# Designing an antibody Fv against a HicA family toxin

Our target is an addiction module toxin of the HicA family, from an Actinomycetes bacterium.

Target sequence: MVDPRFPSMKAKQLRRVIDRLGYVRARKGSGSHQTLKAPGRPTIVWAHHDGATLAPGLVHAVLCKQIGLDVEEALALLSKKGR

Starting design, with VH and VL each numbered sequentially: VH: EVQLEQSGAELMKPGASVKISCKATGYTKGIKHIEWIKQRPGHSLEWIGEIKPRNRQVYYNEKVKGKVTFTADASSNTAYMQLSSLTSEDSAVYYCARMQANDAYWGQGTTLTVSS VL: DIELTQSPATLSVTPGDSVSLSCRASQSIIMLLHWYQQKSHESPRLLIKYASQSVSGIPSRFSGSGSGTDFTLSINSVETEDFGVYFCQQNGDFYETFGGGTKLDIK

Every structure and outcome here is a computer prediction, not a laboratory measurement.

## The VL loops and the target's helical face

We begin with two VL edits, aspartate 93 to tryptophan and tyrosine 95 to phenylalanine. In the prediction, they render the binder far less sticky toward the target. In the starting design, the backbone of VL Asp93 hydrogen-bonds to target Lys65, and VL Tyr95 rests against target Met1. The variant cannot be placed reliably, so we have no new contacts to read. A bulky indole might distort this CDR3 loop, but we cannot separate that from the missing tyrosine hydroxyl. The start remains our working design.

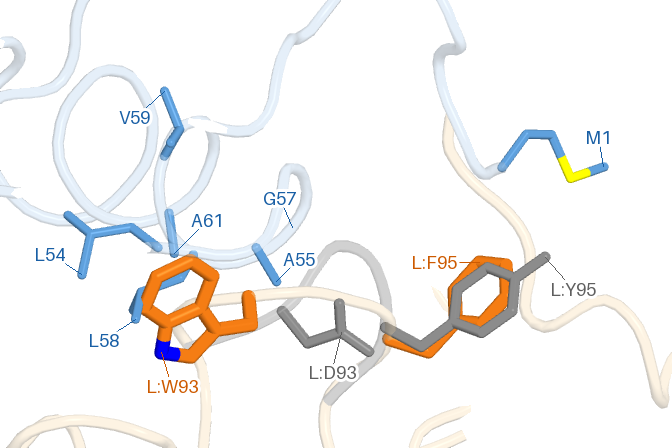
VL aspartate 93 to tryptophan and tyrosine 95 to phenylalanine, laid onto the earlier pose near target Met1, Leu58 and Ala61, with old side chains gray, new ones orange and target residues blue. The close-ups each come from a single predicted structure, whose polar contacts are dashed; a bond that most other predictions lack is treated as absent in the text.

Now take VL methionine 31 to isoleucine with VL aspartate 93 to threonine. The pair appears highly detrimental to predicted binding. VL Met31, in CDR1, lies across target His33, Val45, Trp46 and Ala47, and after the edits no dependable pose emerges. Both replacements branch close to the backbone, and isoleucine may lack the flexible reach that lets methionine follow this surface.

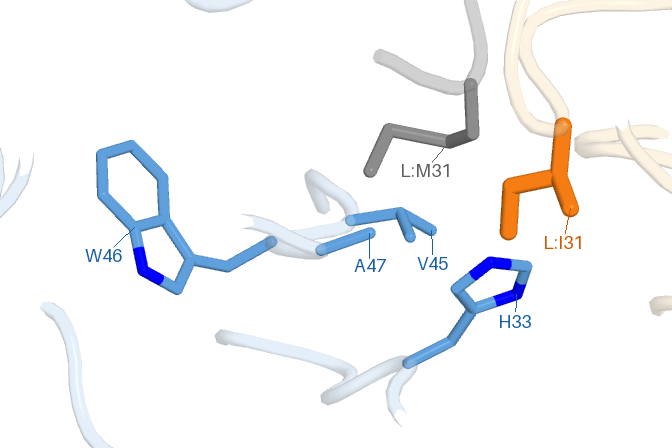
VL methionine 31 to isoleucine, with target His33, Val45, Trp46 and Ala47.

Incorporating VL isoleucine 30 to tyrosine and VL aspartate 93 to tyrosine is expected to reduce affinity sharply. VL Ile30 normally nestles against target His48 and Leu58. With two new rings, the binder's position becomes uncertain. Crowding is plausible at either site, though position 93 has now fared badly with small and large replacements alike.

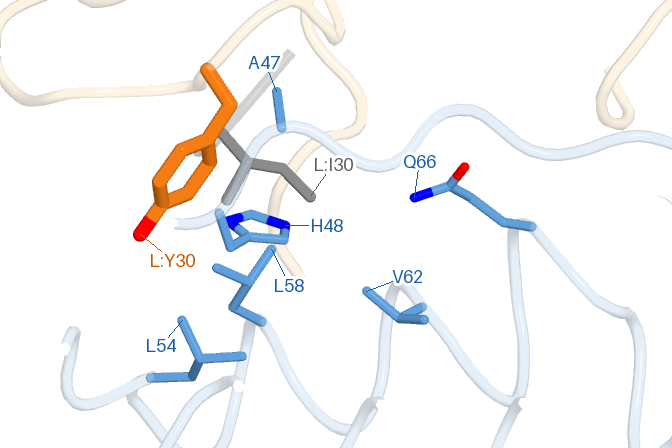
VL isoleucine 30 to tyrosine, near target His48, Leu54 and Leu58.

Next come VL methionine 31 to alanine and VL glycine 92 to phenylalanine, which leave the modelled binder much less sticky. Again there is no trustworthy complex. Alanine removes most of the side chain that covered target Val45 and its neighbours. Phenylalanine adds a ring where glycine only grazed the helix at target Gly57, Leu58 and Ala61. We may be opening a gap in one place and overfilling another.

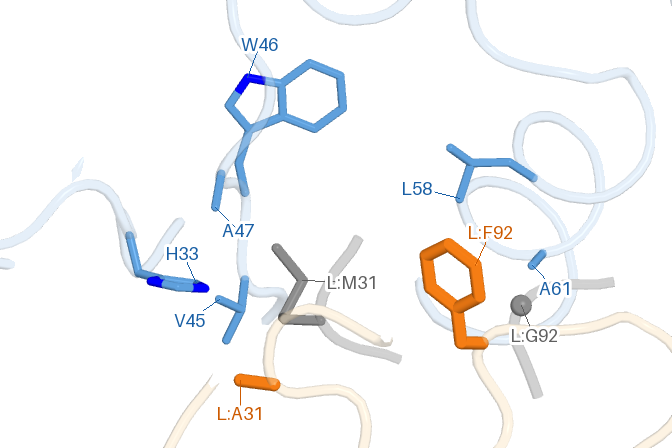
VL methionine 31 to alanine and glycine 92 to phenylalanine, with target Val45, Trp46, Leu58 and Ala61.

VL leucine 32 to methionine, together with VL phenylalanine 94 to tyrosine, appears detrimental to computed binding. This time we can see what moves. VL Phe94 sits among target Val2, Asp3, Phe6, Pro56, Gly57 and His60, where the N-terminal loop meets a helix. Tyrosine keeps the backbone hydrogen bond to Lys65 but packs only against His60 and Lys65, suggesting that its hydroxyl fits the original niche poorly.

Meanwhile, VL residue 32 shifts from target Gln66 to Leu58, and VL Met31 loses Val45. A new hydrogen bond from VH Lys52 to the backbone of target Cys64 does not make up the difference.

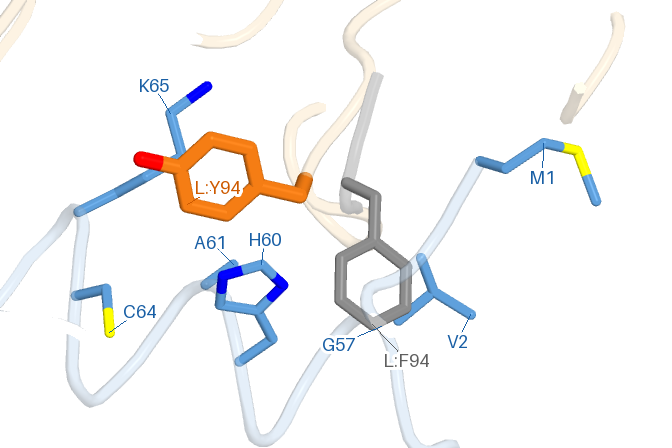
VL phenylalanine 94 to tyrosine, with target Val2, Gly57, His60 and Lys65.

## The CDR2 loops and VL CDR3

Incorporating VH lysine 52 to methionine and VL tyrosine 95 to valine is predicted to lower affinity greatly. VH Lys52 only brushes target Leu69 and Asp70, while VL Tyr95 covers Met1. The variant has no reliable pose. It gives up both a positive charge near an aspartate and an aromatic surface, and we cannot say which matters more.

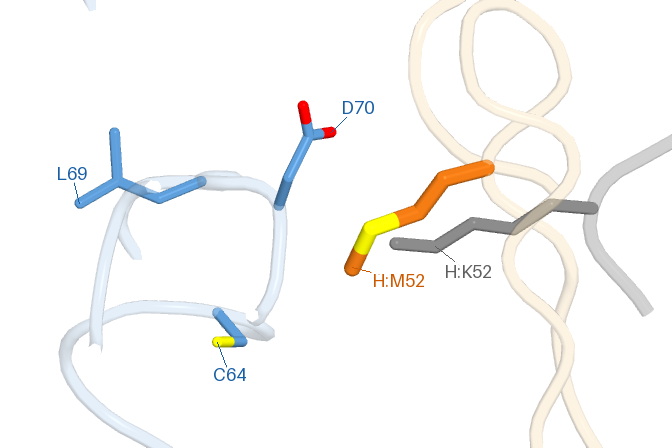
VH lysine 52 to methionine, near target Cys64, Leu69 and Asp70.

VL isoleucine 30 to leucine and VL tyrosine 50 to leucine render the binder about as sticky as before in the model. VL Leu30 exchanges target His48 for Trp46 and Leu54 while keeping Leu58. VL Leu50, in CDR2, holds on to target Val45 but lets go of Gln66. These hydrophobic contacts seem to allow some rearrangement, or perhaps a gain offsets a loss. We keep the working design as it is.

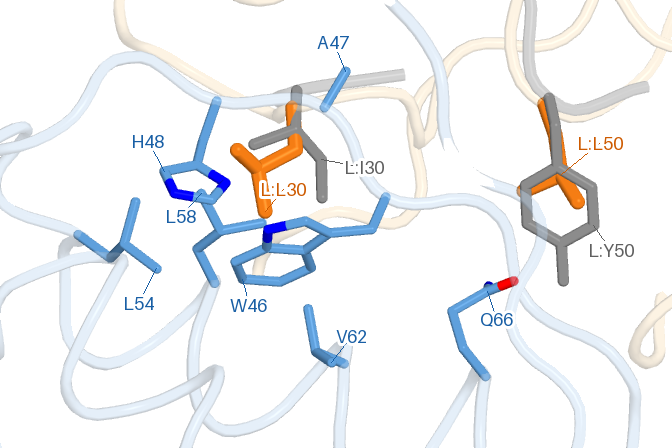
VL isoleucine 30 to leucine and tyrosine 50 to leucine, with target Trp46, His48, Leu54, Leu58 and Gln66.

The combination of VL asparagine 91 to serine and VL phenylalanine 94 to leucine looks very harmful to predicted binding. VL Asn91 has only glancing contact with target Ala61 and Lys65, whereas VL Phe94 is extensively packed. With no credible pose we can only infer, but leucine may be unable to stand in for that broad, flat ring.

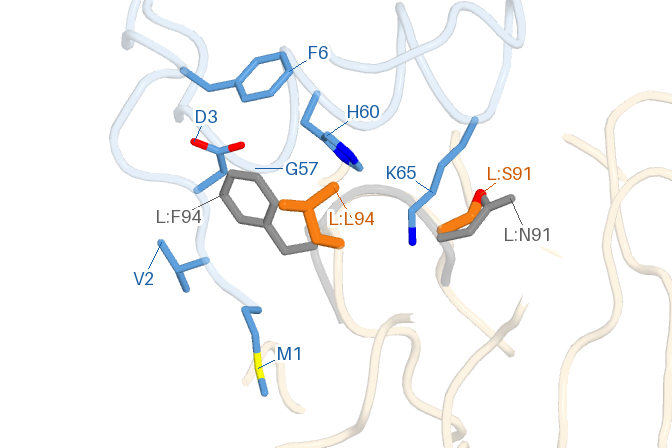
VL phenylalanine 94 to leucine and asparagine 91 to serine, laid onto the earlier pose near target Val2, Phe6, His60 and Lys65.

With VL aspartate 93 to glutamine and VL phenylalanine 94 to methionine, we expect affinity to fall steeply. Both original residues hydrogen-bond to target Lys65 through their backbones, and the variant finds no convincing position. Methionine is hydrophobic, like leucine, which hints that position 94 needs shape as well as greasiness. The edit next door could also be responsible.

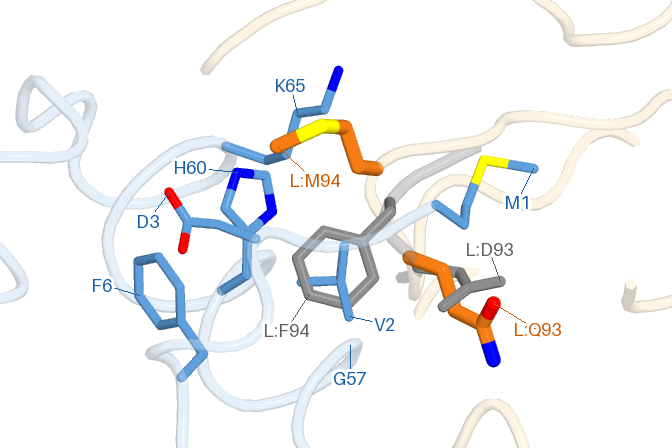
VL phenylalanine 94 to methionine and aspartate 93 to glutamine, with target Val2, Asp3, Phe6, His60 and Lys65.

VL serine 28 to valine and VL aspartate 93 to glutamate make the binder far less sticky in the calculation. VL Ser28 has no consistent contact with the target, and glutamate preserves the charge at 93, yet the pose becomes unreliable. The contacts do not explain this. One possibility is that the short aspartate side chain helps shape its own loop.

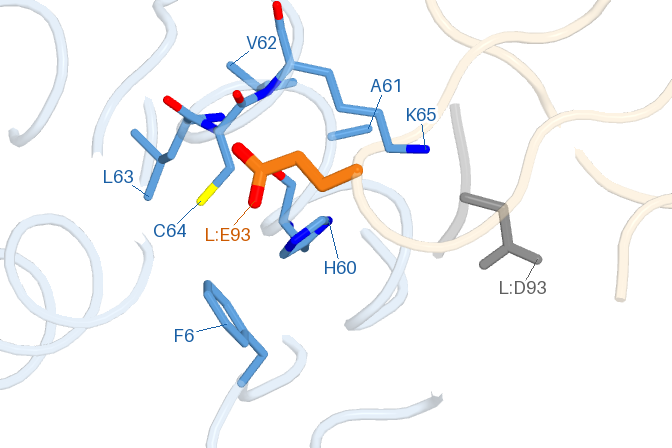
VL aspartate 93 to glutamate, laid onto the earlier pose near target His60, Ala61 and Lys65.

Pairing VL tyrosine 50 to leucine with VL tyrosine 95 to glutamate appears strongly detrimental to modelled binding. The tyrosines contact target Val45 and Gln66, and Met1, respectively; without them, no clear pose remains. Remember that VL Leu50 was tolerated alongside Leu30. Suspicion therefore leans toward the glutamate, which puts a charge where a ring met a methionine.

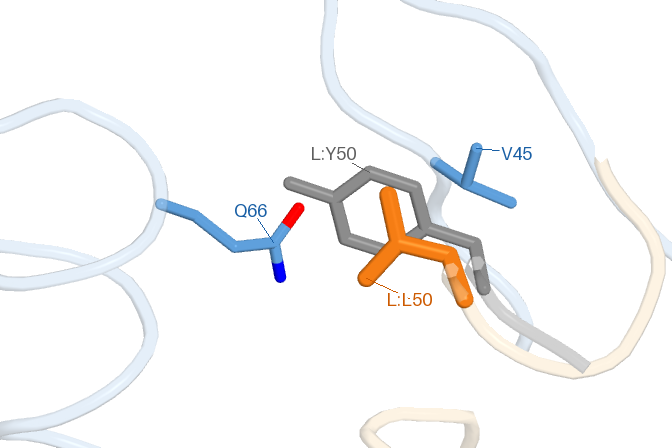
VL tyrosine 50 to leucine, laid onto the earlier pose beside target Val45 and Gln66.

Incorporating VL phenylalanine 94 to tyrosine and VL glutamate 96 to leucine is predicted to reduce affinity. Once again tyrosine leaves the target's N-terminal loop, this time lying along His60, Ala61, Cys64 and Lys65. Leucine cannot maintain the salt bridge from VL Glu96 to target Lys65 and hardly reaches that residue. VH Glu35 pairs with the lysine instead, suggesting that this charge draws an acidic partner. VL Leu32 also loses target Gln66. We are still working from the starting design.

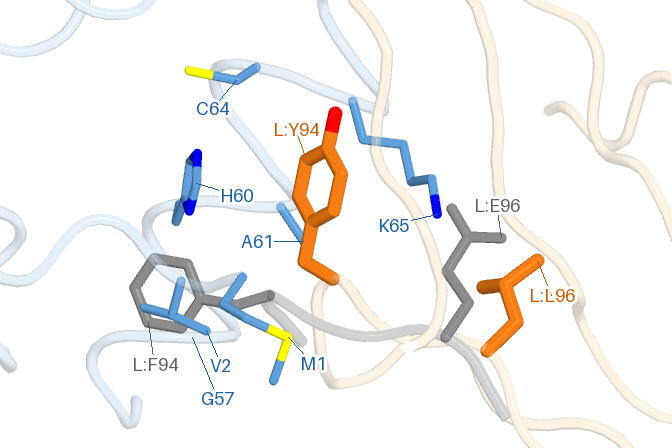
VL phenylalanine 94 to tyrosine and glutamate 96 to leucine, with target His60, Ala61, Cys64 and Lys65.

## The VH loops and the region around target Asp70

Consider VH lysine 52 to tyrosine with VH asparagine 102 to aspartate. These render the binder stickier in the prediction. Where lysine merely skimmed the surface, VH Tyr52 lays its ring against target Cys64, Asp70 and Val71. In CDR3, asparagine had only light contact with target Pro42 and Thr43, while VH Asp102 hydrogen-bonds to the Thr43 backbone.

Elsewhere, VH Lys32 gains a salt bridge to target Glu73, VH Gln57 a hydrogen bond to Arg5, and VH Ala101 contact with Gln66. VH as a whole seems better seated, though neither edit can claim that alone. This becomes the working design.

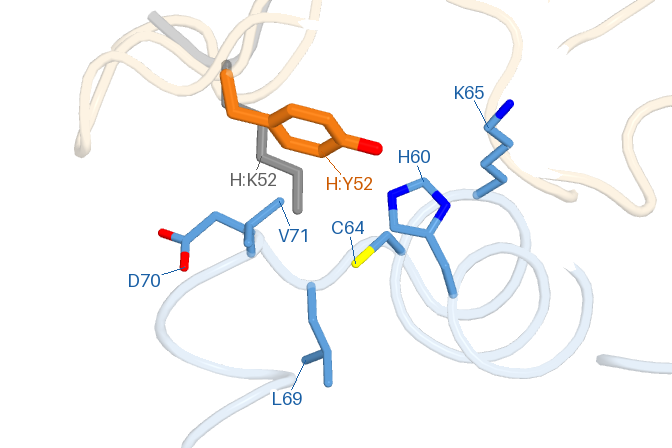
VH lysine 52 to tyrosine, with the old binder laid onto the new pose near target Cys64, Asp70 and Val71.

On that background, VH glutamine 57 to threonine and VL glycine 92 to phenylalanine appear unfavorable for predicted binding. Glutamine hydrogen-bonds to target Arg5 and packs against Val71; the shorter threonine scarcely reaches either. VL Phe92 does contact target Leu58, but VL Tyr50 loses Gln66, VL Phe94 loses Asp3, and VL Asp93 loses its bond to Lys65. The ring may be nudging its neighbours out of place, so we leave both edits behind.

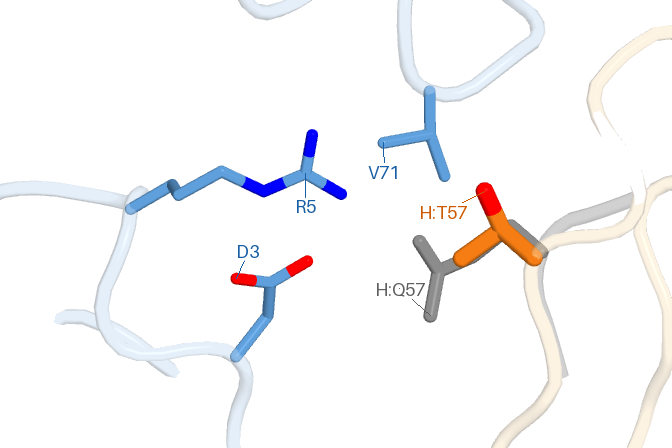
VH glutamine 57 to threonine, with target Asp3, Arg5 and Val71.

Incorporating VH arginine 54 to lysine and VL asparagine 91 to serine is expected to weaken affinity. Arginine forms a salt bridge with target Asp70, which lysine barely reaches despite its matching charge. Serine, like the asparagine, touches the target only lightly. VH Glu35 and VL Phe94 gain contacts with target Lys65, but VL Asp93 loses its bond there, and VL Leu32 and Tyr50 both release Gln66. That loosening may contribute, and the working design stays unchanged.

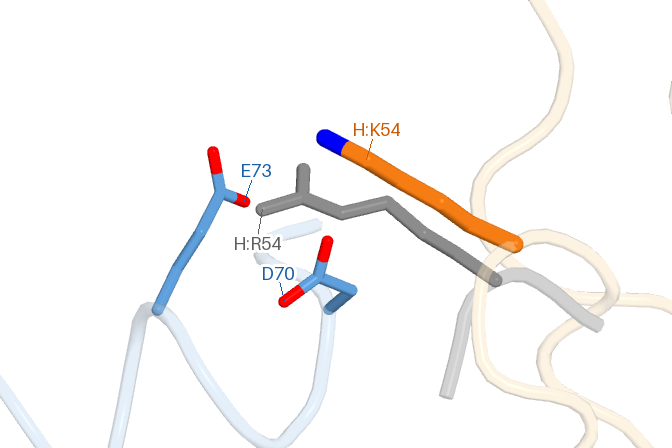
VH arginine 54 to lysine, with target Asp70 and Glu73.

VH arginine 54 to isoleucine, with VL glycine 92 to alanine, makes the modelled binder stickier. Isoleucine gives up the salt bridge too, but packs against target Asp70, so a positive charge is evidently not required here. Alanine skims target Gly57, Leu58 and Ala61 just as glycine did, and might stiffen the loop without crowding it. VH Ala101 loses target Gln66 and VL Asp93 loses its bond to Lys65, so the contacts do not fully explain the gain. We carry both edits forward.

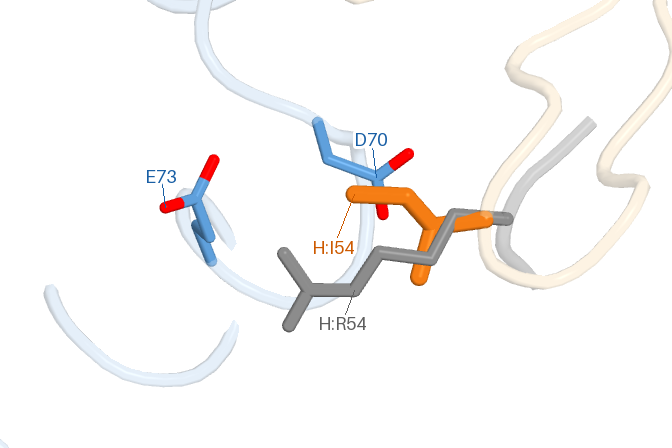
VH arginine 54 to isoleucine, with target Asp70 and Glu73.

## The whole interface

That variant is our best overall, carrying VH Tyr52, Ile54 and Asp102 and VL Ala92. Its interface is confidently modelled, and its predicted binding is far better than at the start.

Final design: VH: EVQLEQSGAELMKPGASVKISCKATGYTKGIKHIEWIKQRPGHSLEWIGEIYPINRQVYYNEKVKGKVTFTADASSNTAYMQLSSLTSEDSAVYYCARMQADDAYWGQGTTLTVSS VL: DIELTQSPATLSVTPGDSVSLSCRASQSIIMLLHWYQQKSHESPRLLIKYASQSVSGIPSRFSGSGSGTDFTLSINSVETEDFGVYFCQQNADFYETFGGGTKLDIK

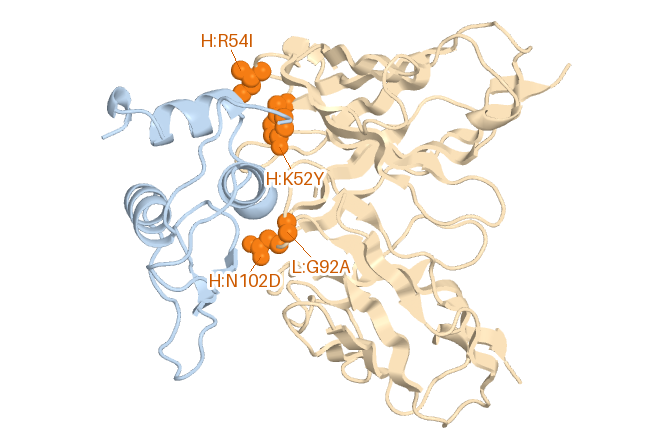
The final complex, with the target pale blue, the binder pale orange and the side chains that differ from the start as orange spheres.

So what does this target want? In VL, the predictions favor phenylalanine at 94, between the target's N-terminal loop and His60, with Asp93 and Tyr95 retained on either side. They favor acidic partners for target Lys65, here VL Glu96 and VH Glu50. Hydrophobic side chains at VL 30, 31, 32 and 50 cover target His48, Val45 and Gln66, with methionine preferred at 31 and something small at 92.

In VH, they favor tyrosine at 52, which finally also hydrogen-bonds to target His60, and isoleucine at 54 against Asp70. Gln57 supplies polar reach to target Arg5, and Asp102 an acceptor for the Thr43 backbone. VH Tyr59 against the target's N-terminal loop and VH Lys32 opposite Glu73 add further contacts.

Remembering that every edit came with a partner, the predictions argue against a large ring at VL 92, shortening VH Gln57, removing the charge at VL 96, and replacing VL Asp93, Phe94 or Tyr95, even with close chemical relatives.